# Editing a nanobody against a human CUB domain-containing protein

Target, a human CUB domain-containing protein: PFATAPSDCGGHYTDEYGRIFNYAGPKTECVWIIELNPGEIVTVAIPDLKGFACGKEYVEVLDGPPGSESLDRICKAFSTFYYSSSNIITIKYSREPSHPPTFFEIYYFVDAWSTH

Starting nanobody, numbered sequentially rather than by an antibody scheme: AVQLQASGGGFVQPGGSLRLSCAASGFNFFLFAMGWFRQAPGKEREFVSAIYPAGRNAYYADSVKGRFTISRDNSKNTVYLQMNSLRAEDTATYYCAAQDALERRLDEDFPYWGQGTQVTVSS

Structure prediction before any mutation:
């Protein structure tokens, strides 16, 4: 059984790692912005997009703030990773109004190695 | 519970090669950085290599750079260490270790450890 944390439609994340669960409410487009410290690189990890209806919903990963170049627009994923070129990456979910949201869990973490 | 099982050790001549494997279970391997450490008798454990969850970033101790290659296969929950151009000083017990990318910033301090596999390099 899964206990999922409540999720808003979008948000702004500044912790060095985190989890993003899809919004299950009536809004059809949600935007999550991950912003780490300048000089850090963000890795986004998508284990799967099980149950997604291709053509009716998708996740999009943008290399930077909203409006930046798209790294990919997907409705399927299997252990898939994306990397930012800067300290910001944006995750967007979009669905047709008539299609109910499909659950997903996306992870992110700083792509940095400490040599201490 | 995190379970790590290293294998693939053995006896090899100097200049030879070995490939170590570490099978992982009991955790979401996809989200863990994996590493190899070694310990020779009478010496402290030393870092050998580590690889990020995605596999694009790998780190090596200076003593093994250019000779050892770490890799991972997330579909098999397995991390590997390809050891080439082996030397007598590479003789040690090799340990697989793991670190959750979602619990802390990744570094050389790995909290989860498996049983080791012996590598002996002798002429």

All structures and binding outcomes were computed from modelled complexes, not measured.

## A54K + Y59L

In the binder's CDR2, A54 rested against target F81 and Y83, and Y59 against target W113. The edits seemed to hurt predicted binding severely, so the starting design remained the parent sequence, the best so far and the basis for the next variant.

The variant could not be placed reliably on the target. Lysine may have been too long or too charged for the aromatic patch, but either edit could have been responsible.

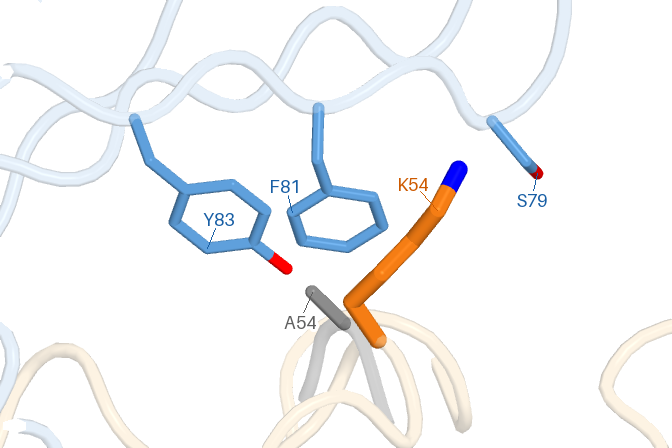
A54K near target S79, F81 and Y83, with the old side chain gray, the new one orange and target residues blue. Each close-up shows one of several predicted models, with close polar atoms joined by dashes; the discussion ignores those that don't recur across predictions.

## L106N + D107I

In CDR3, L106 touched target W113 and shared a backbone hydrogen bond with S114, while binder D107 only grazed those residues. Predicted binding was roughly at parity with the parent sequence, which was kept.

N106 hydrogen-bonded to the backbone of target H116, and I107 met target W113. These gains may have been offset by binder R105 losing its salt bridges to target E16 and E40.

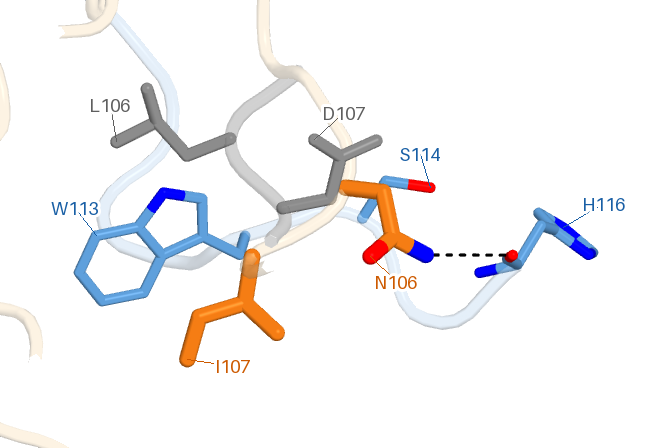
L106N + D107I near target W113, S114 and H116, with the old binder overlaid on the new pose.

## A50M + D107I

Binder A50, in CDR2, lay against target W113, which binder D107 only brushed. Swapped into the parent sequence, these edits slightly impaired predicted binding and were dropped.

Neither new side chain held a lasting contact, and binder R56 lost its salt bridge to target D111. Methionine may have fitted poorly where alanine sufficed, although its effect was not isolated.

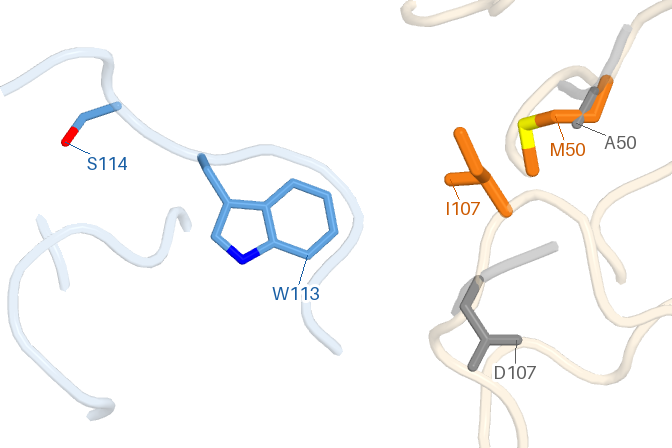
A50M + D107I with target W113 and S114.

## Y52N + F110L

Y52 in CDR2 lay along target D111, A112 and W113, hydrogen-bonding to the backbone of A112 and W113. F110 in CDR3 also touched W113. Bearing these edits, the binder was predicted to bind slightly less strongly, and the parent sequence stayed.

N52 reached only target D111, forming a hydrogen bond, and L110 had no persistent contact. Binder A33, F37 and Q99 now met target W113, perhaps partly compensating for the smaller side chains.

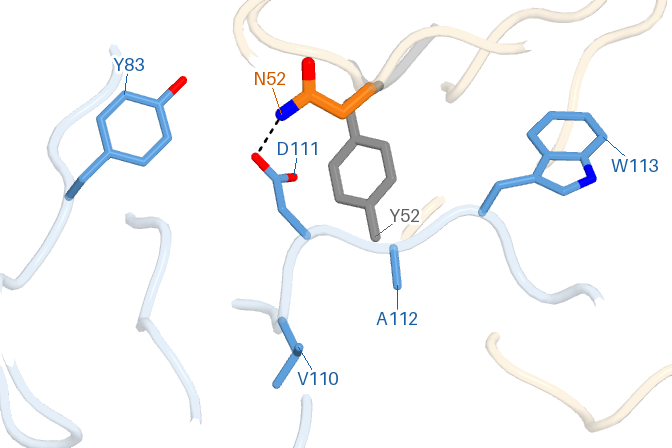
Y52N with target Y83 and V110 through W113.

## L106N + E108D

CDR3 residues L106 and E108 both touched target W113, and L106 also hydrogen-bonded to the backbone of target S114. Following the edits, the complex showed impaired predicted binding, and the variant was set aside.

No dependable pose emerged, so contacts could not explain the loss. Less nonpolar surface beside the tryptophan was one possible cause.

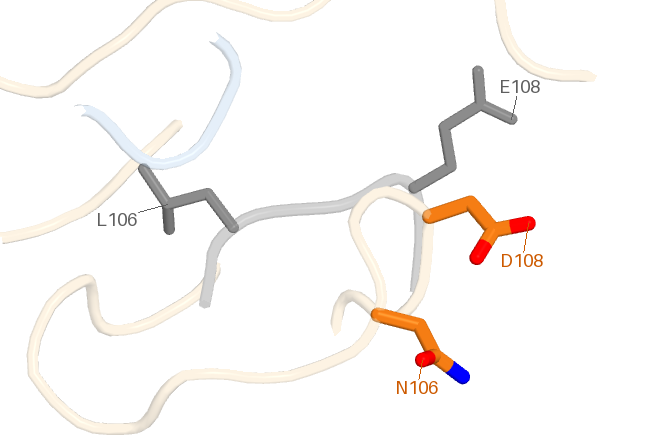
L106N + E108D, with the old binder overlaid on the new pose and no target residue close enough to draw.

## L31I + A101L

L31 in CDR1 contacted target Y107, and A101 in CDR3 contacted target F109. This variant was expected to bind more loosely than the parent sequence and was discarded.

Its position on the target was also uncertain. Altered branching at 31 or extra bulk at 101 may have disturbed the fit against these aromatic strand residues.

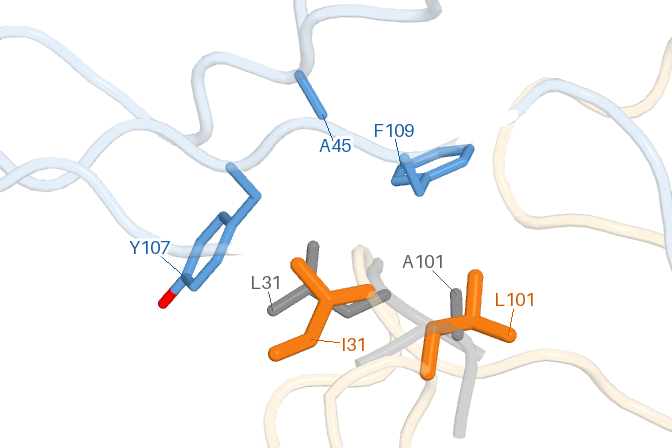
L31I + A101L with target A45, Y107 and F109.

## A54T + N57S

In CDR2, A54 touched target F81 and Y83, and N57 hydrogen-bonded to target D111. The edits seemed to help predicted binding, and this variant became the parent sequence.

T54 kept the aromatic contacts, whereas S57 scarcely reached D111. Binder Y52 gained contact with target F109 and hydrogen bonds to the backbone of V110 and D111. The pair may have let CDR2 settle more favorably, but neither edit was tested alone.

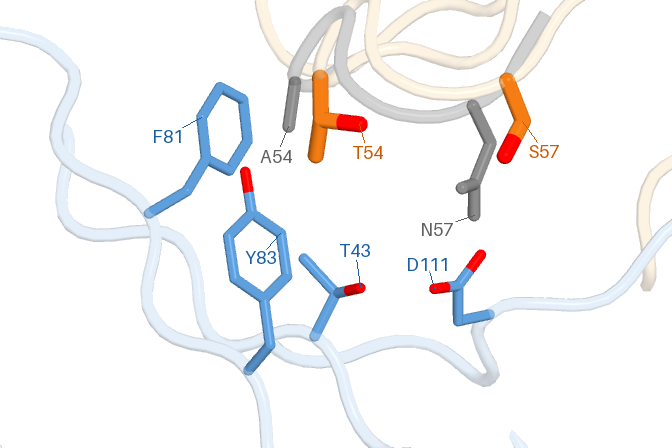
A54T + N57S with target T43, F81, Y83 and D111.

## L106N + D107I with T54 and S57

Binder L106 still touched target W113 and bonded to the S114 backbone, while binder D107 now rested against S114. When binding was modelled, the result was approximate parity with the parent sequence, so neither edit was kept.

N106 met target T115 and I107 met W113, but binder E103 lost its backbone hydrogen bond to target Y17. CDR3 apparently traded contacts of similar worth.

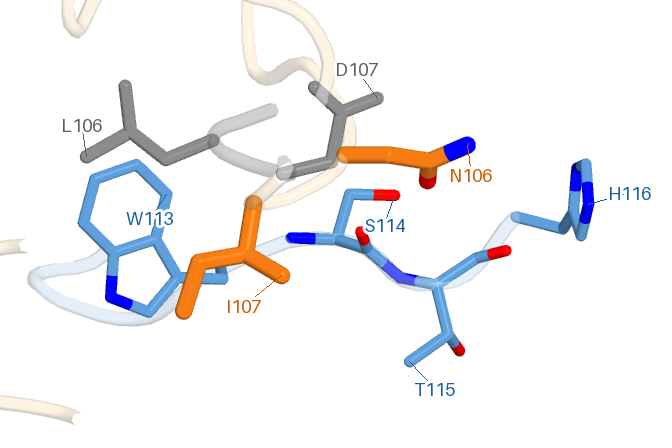
L106N + D107I near target W113 through H116, with the old binder overlaid on the new pose.

## Y52F + L102M

Binder Y52 touched target F109 and D111 and hydrogen-bonded to the backbone of V110 and D111. L102 in CDR3 touched target Y107. Introduced into the parent sequence, the edits left predicted binding about the same and were not retained.

Lacking a hydroxyl, F52 lay along target D111 through W113 without hydrogen bonds. Flexible M102 spread across target Y17, G18 and Y107, possibly making up the difference.

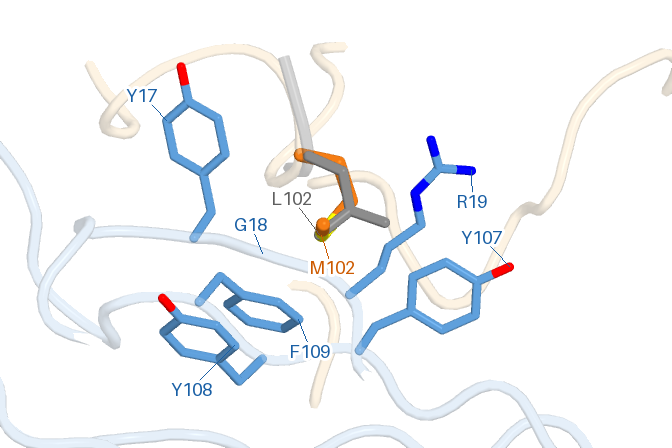
L102M with target Y17 through R19 and Y107 through F109.

## Y52R + L106N

Binder Y52 hydrogen-bonded to the target backbone at V110 and D111, while binder L106 held target W113 and S114. Bearing these edits, the binder was predicted to bind more strongly and became the parent sequence.

R52 bonded to the V110 backbone and stretched along D111, A112 and W113. Binder T54 gained hydrogen bonds to target D111, while N106 had no stable partner. Arginine's long, positive, hydrogen-donating side chain plausibly suited a loop offering carbonyls and an aspartate, though the gain belonged to the pair.

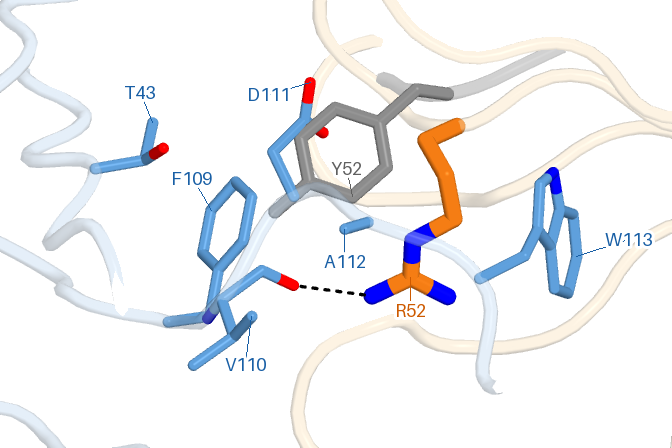
Y52R with target T43 and F109 through W113.

## A58T + D107I

A58 in CDR2 only skimmed target W113, and binder D107 now made no sustained contact. Following these edits, the complex showed improved predicted binding, and both entered the parent sequence.

T58 remained marginal, but I107 settled against W113. Binder A101 and F110 regained target F109 and W113, respectively, and binder S57 bonded to the backbone of target D111. Nonpolar cover for the tryptophan may have helped, yet I107 had made that contact earlier without a net gain, so T58 or the surrounding sequence probably mattered too.

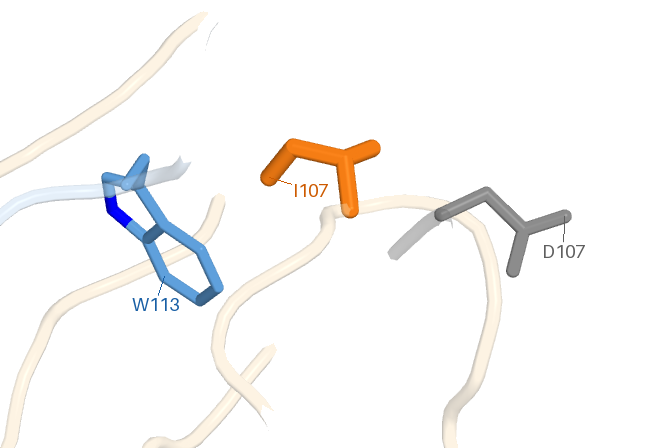
D107I beside target W113, with the old binder overlaid on the new pose.

## R105H + F110I

R105 in CDR3 formed salt bridges with target E16 and E40, touched V110 and S114, and hydrogen-bonded to the backbone of A112 and S114. Binder F110 touched target W113. The variant was predicted to bind far more loosely than the parent sequence and was rejected.

H105 kept only the backbone bond to S114, and I110 lost hold of W113. Shorter and mostly uncharged, histidine probably could not replace arginine at the glutamates, though losing the F110 ring may have contributed.

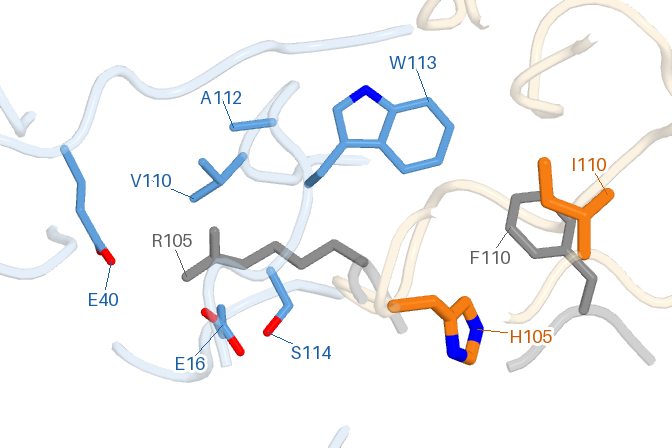
R105H + F110I with target E16, E40, V110 and A112 through S114.

## R52M + P53V

In CDR2, R52 lay along target D111 through W113 and bonded to the backbone of V110 and D111, while P53 touched target F81 and F109. The edits seemed to hurt predicted binding greatly, and the parent sequence stood.

Both replacements preserved the packing, but M52 lacked arginine's hydrogen bonds, and binder R105 lost its salt bridges. V53 gained a backbone hydrogen bond to target D111, yet removing proline's constraint may have unsettled the loop.

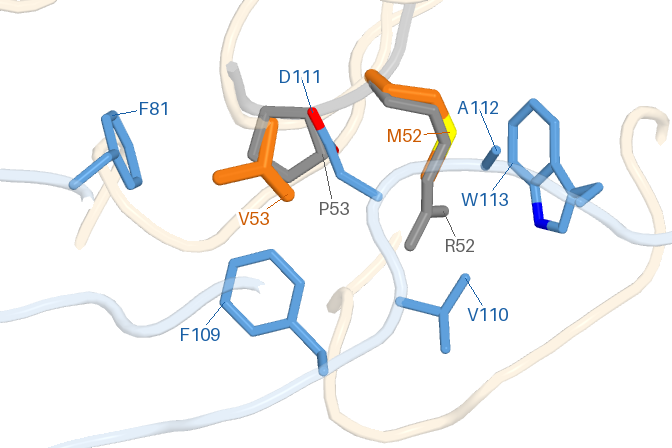
R52M + P53V with target F81 and F109 through W113.

## R56I + Y59M

In CDR2, R56 leaned on target Y83 and Y59 on target W113. Computed binding came out about level with the parent sequence, which was retained.

I56 and M59 kept the same partners, although binder S57 lost its bond to the target D111 backbone. Nonpolar contact seemed sufficient at these positions.

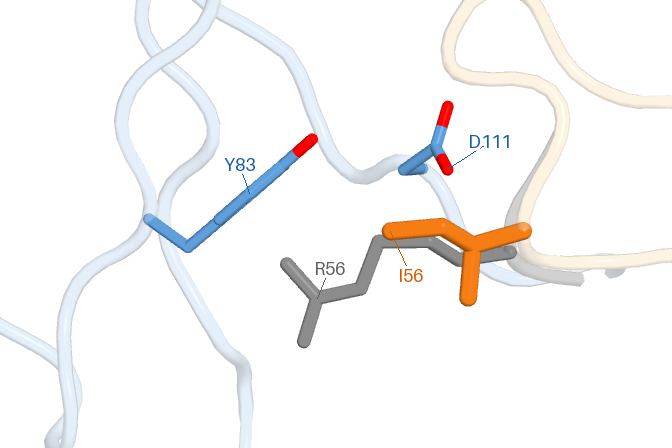
R56I with target Y83 and D111.

## R52F + T54G

Binder R52 bonded to the target backbone at V110 and D111, while binder T54 touched target F81 and Y83 and hydrogen-bonded to D111. Swapped into the parent sequence, the edits impaired predicted binding and were dropped.

F52 contacted target F109 and D111 through W113 without hydrogen bonds, and G54 offered only a backbone bond to target Y83. New polar contacts from binder R56, S57 and Q99 apparently did not make up for the lost bonds and threonine packing.

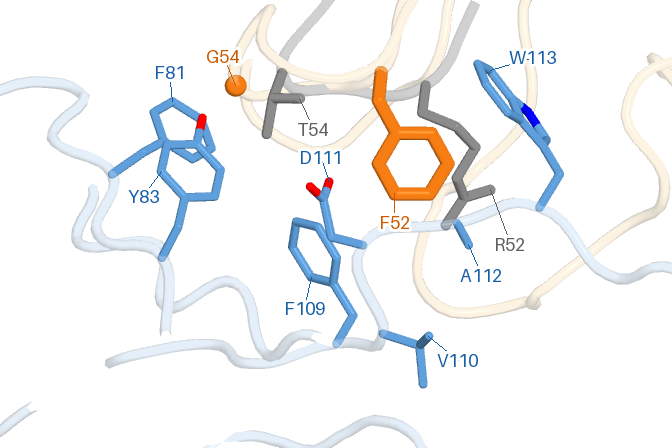
R52F + T54G with target F81, Y83 and F109 through W113.

## Y52R + A54T + N57S + A58T + L106N + D107I

The best design carried these edits and was predicted to bind far better than the start: AVQLQASGGGFVQPGGSLRLSCAASGFNFFLFAMGWFRQAPGKEREFVSAIRPTGRSTYYADSVKGRFTISRDNSKNTVYLQMNSLRAEDTATYYCAAQDALERRNIEDFPYWGQGTQVTVSS

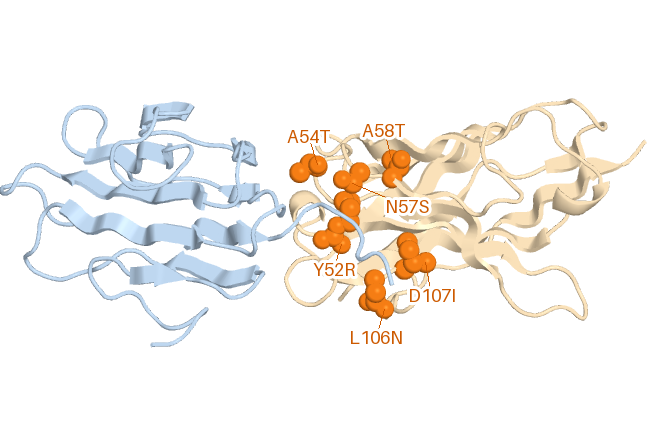
The whole final complex, with the target pale blue, the binder pale orange and side chains that differ from the start as orange spheres.

The predictions favored nonpolar cover for the target's aromatic residues. Binder F30, L31, P53, A101 and L102 covered the strand surface bearing target F81, Y107 and F109, while binder A33, A50, Y59, I107 and F110 surrounded target W113. Binder positions 56 and 59 tolerated isoleucine and methionine together.

They also favored polar anchors along the target loop from V110 to S114. On the binder, this meant a long hydrogen-bond donor at 52, threonine at 54 to combine packing with hydrogen bonding, a small polar residue at 57, and arginine at 105, which also reached target E16 and E40.

The predictions disfavored variants with extra bulk at binder 50 or 101, lysine or glycine at 54, an aliphatic residue at 110, or replacements for R52, P53 or R105. Because edits always came in pairs, these preferences for individual positions remained inferences.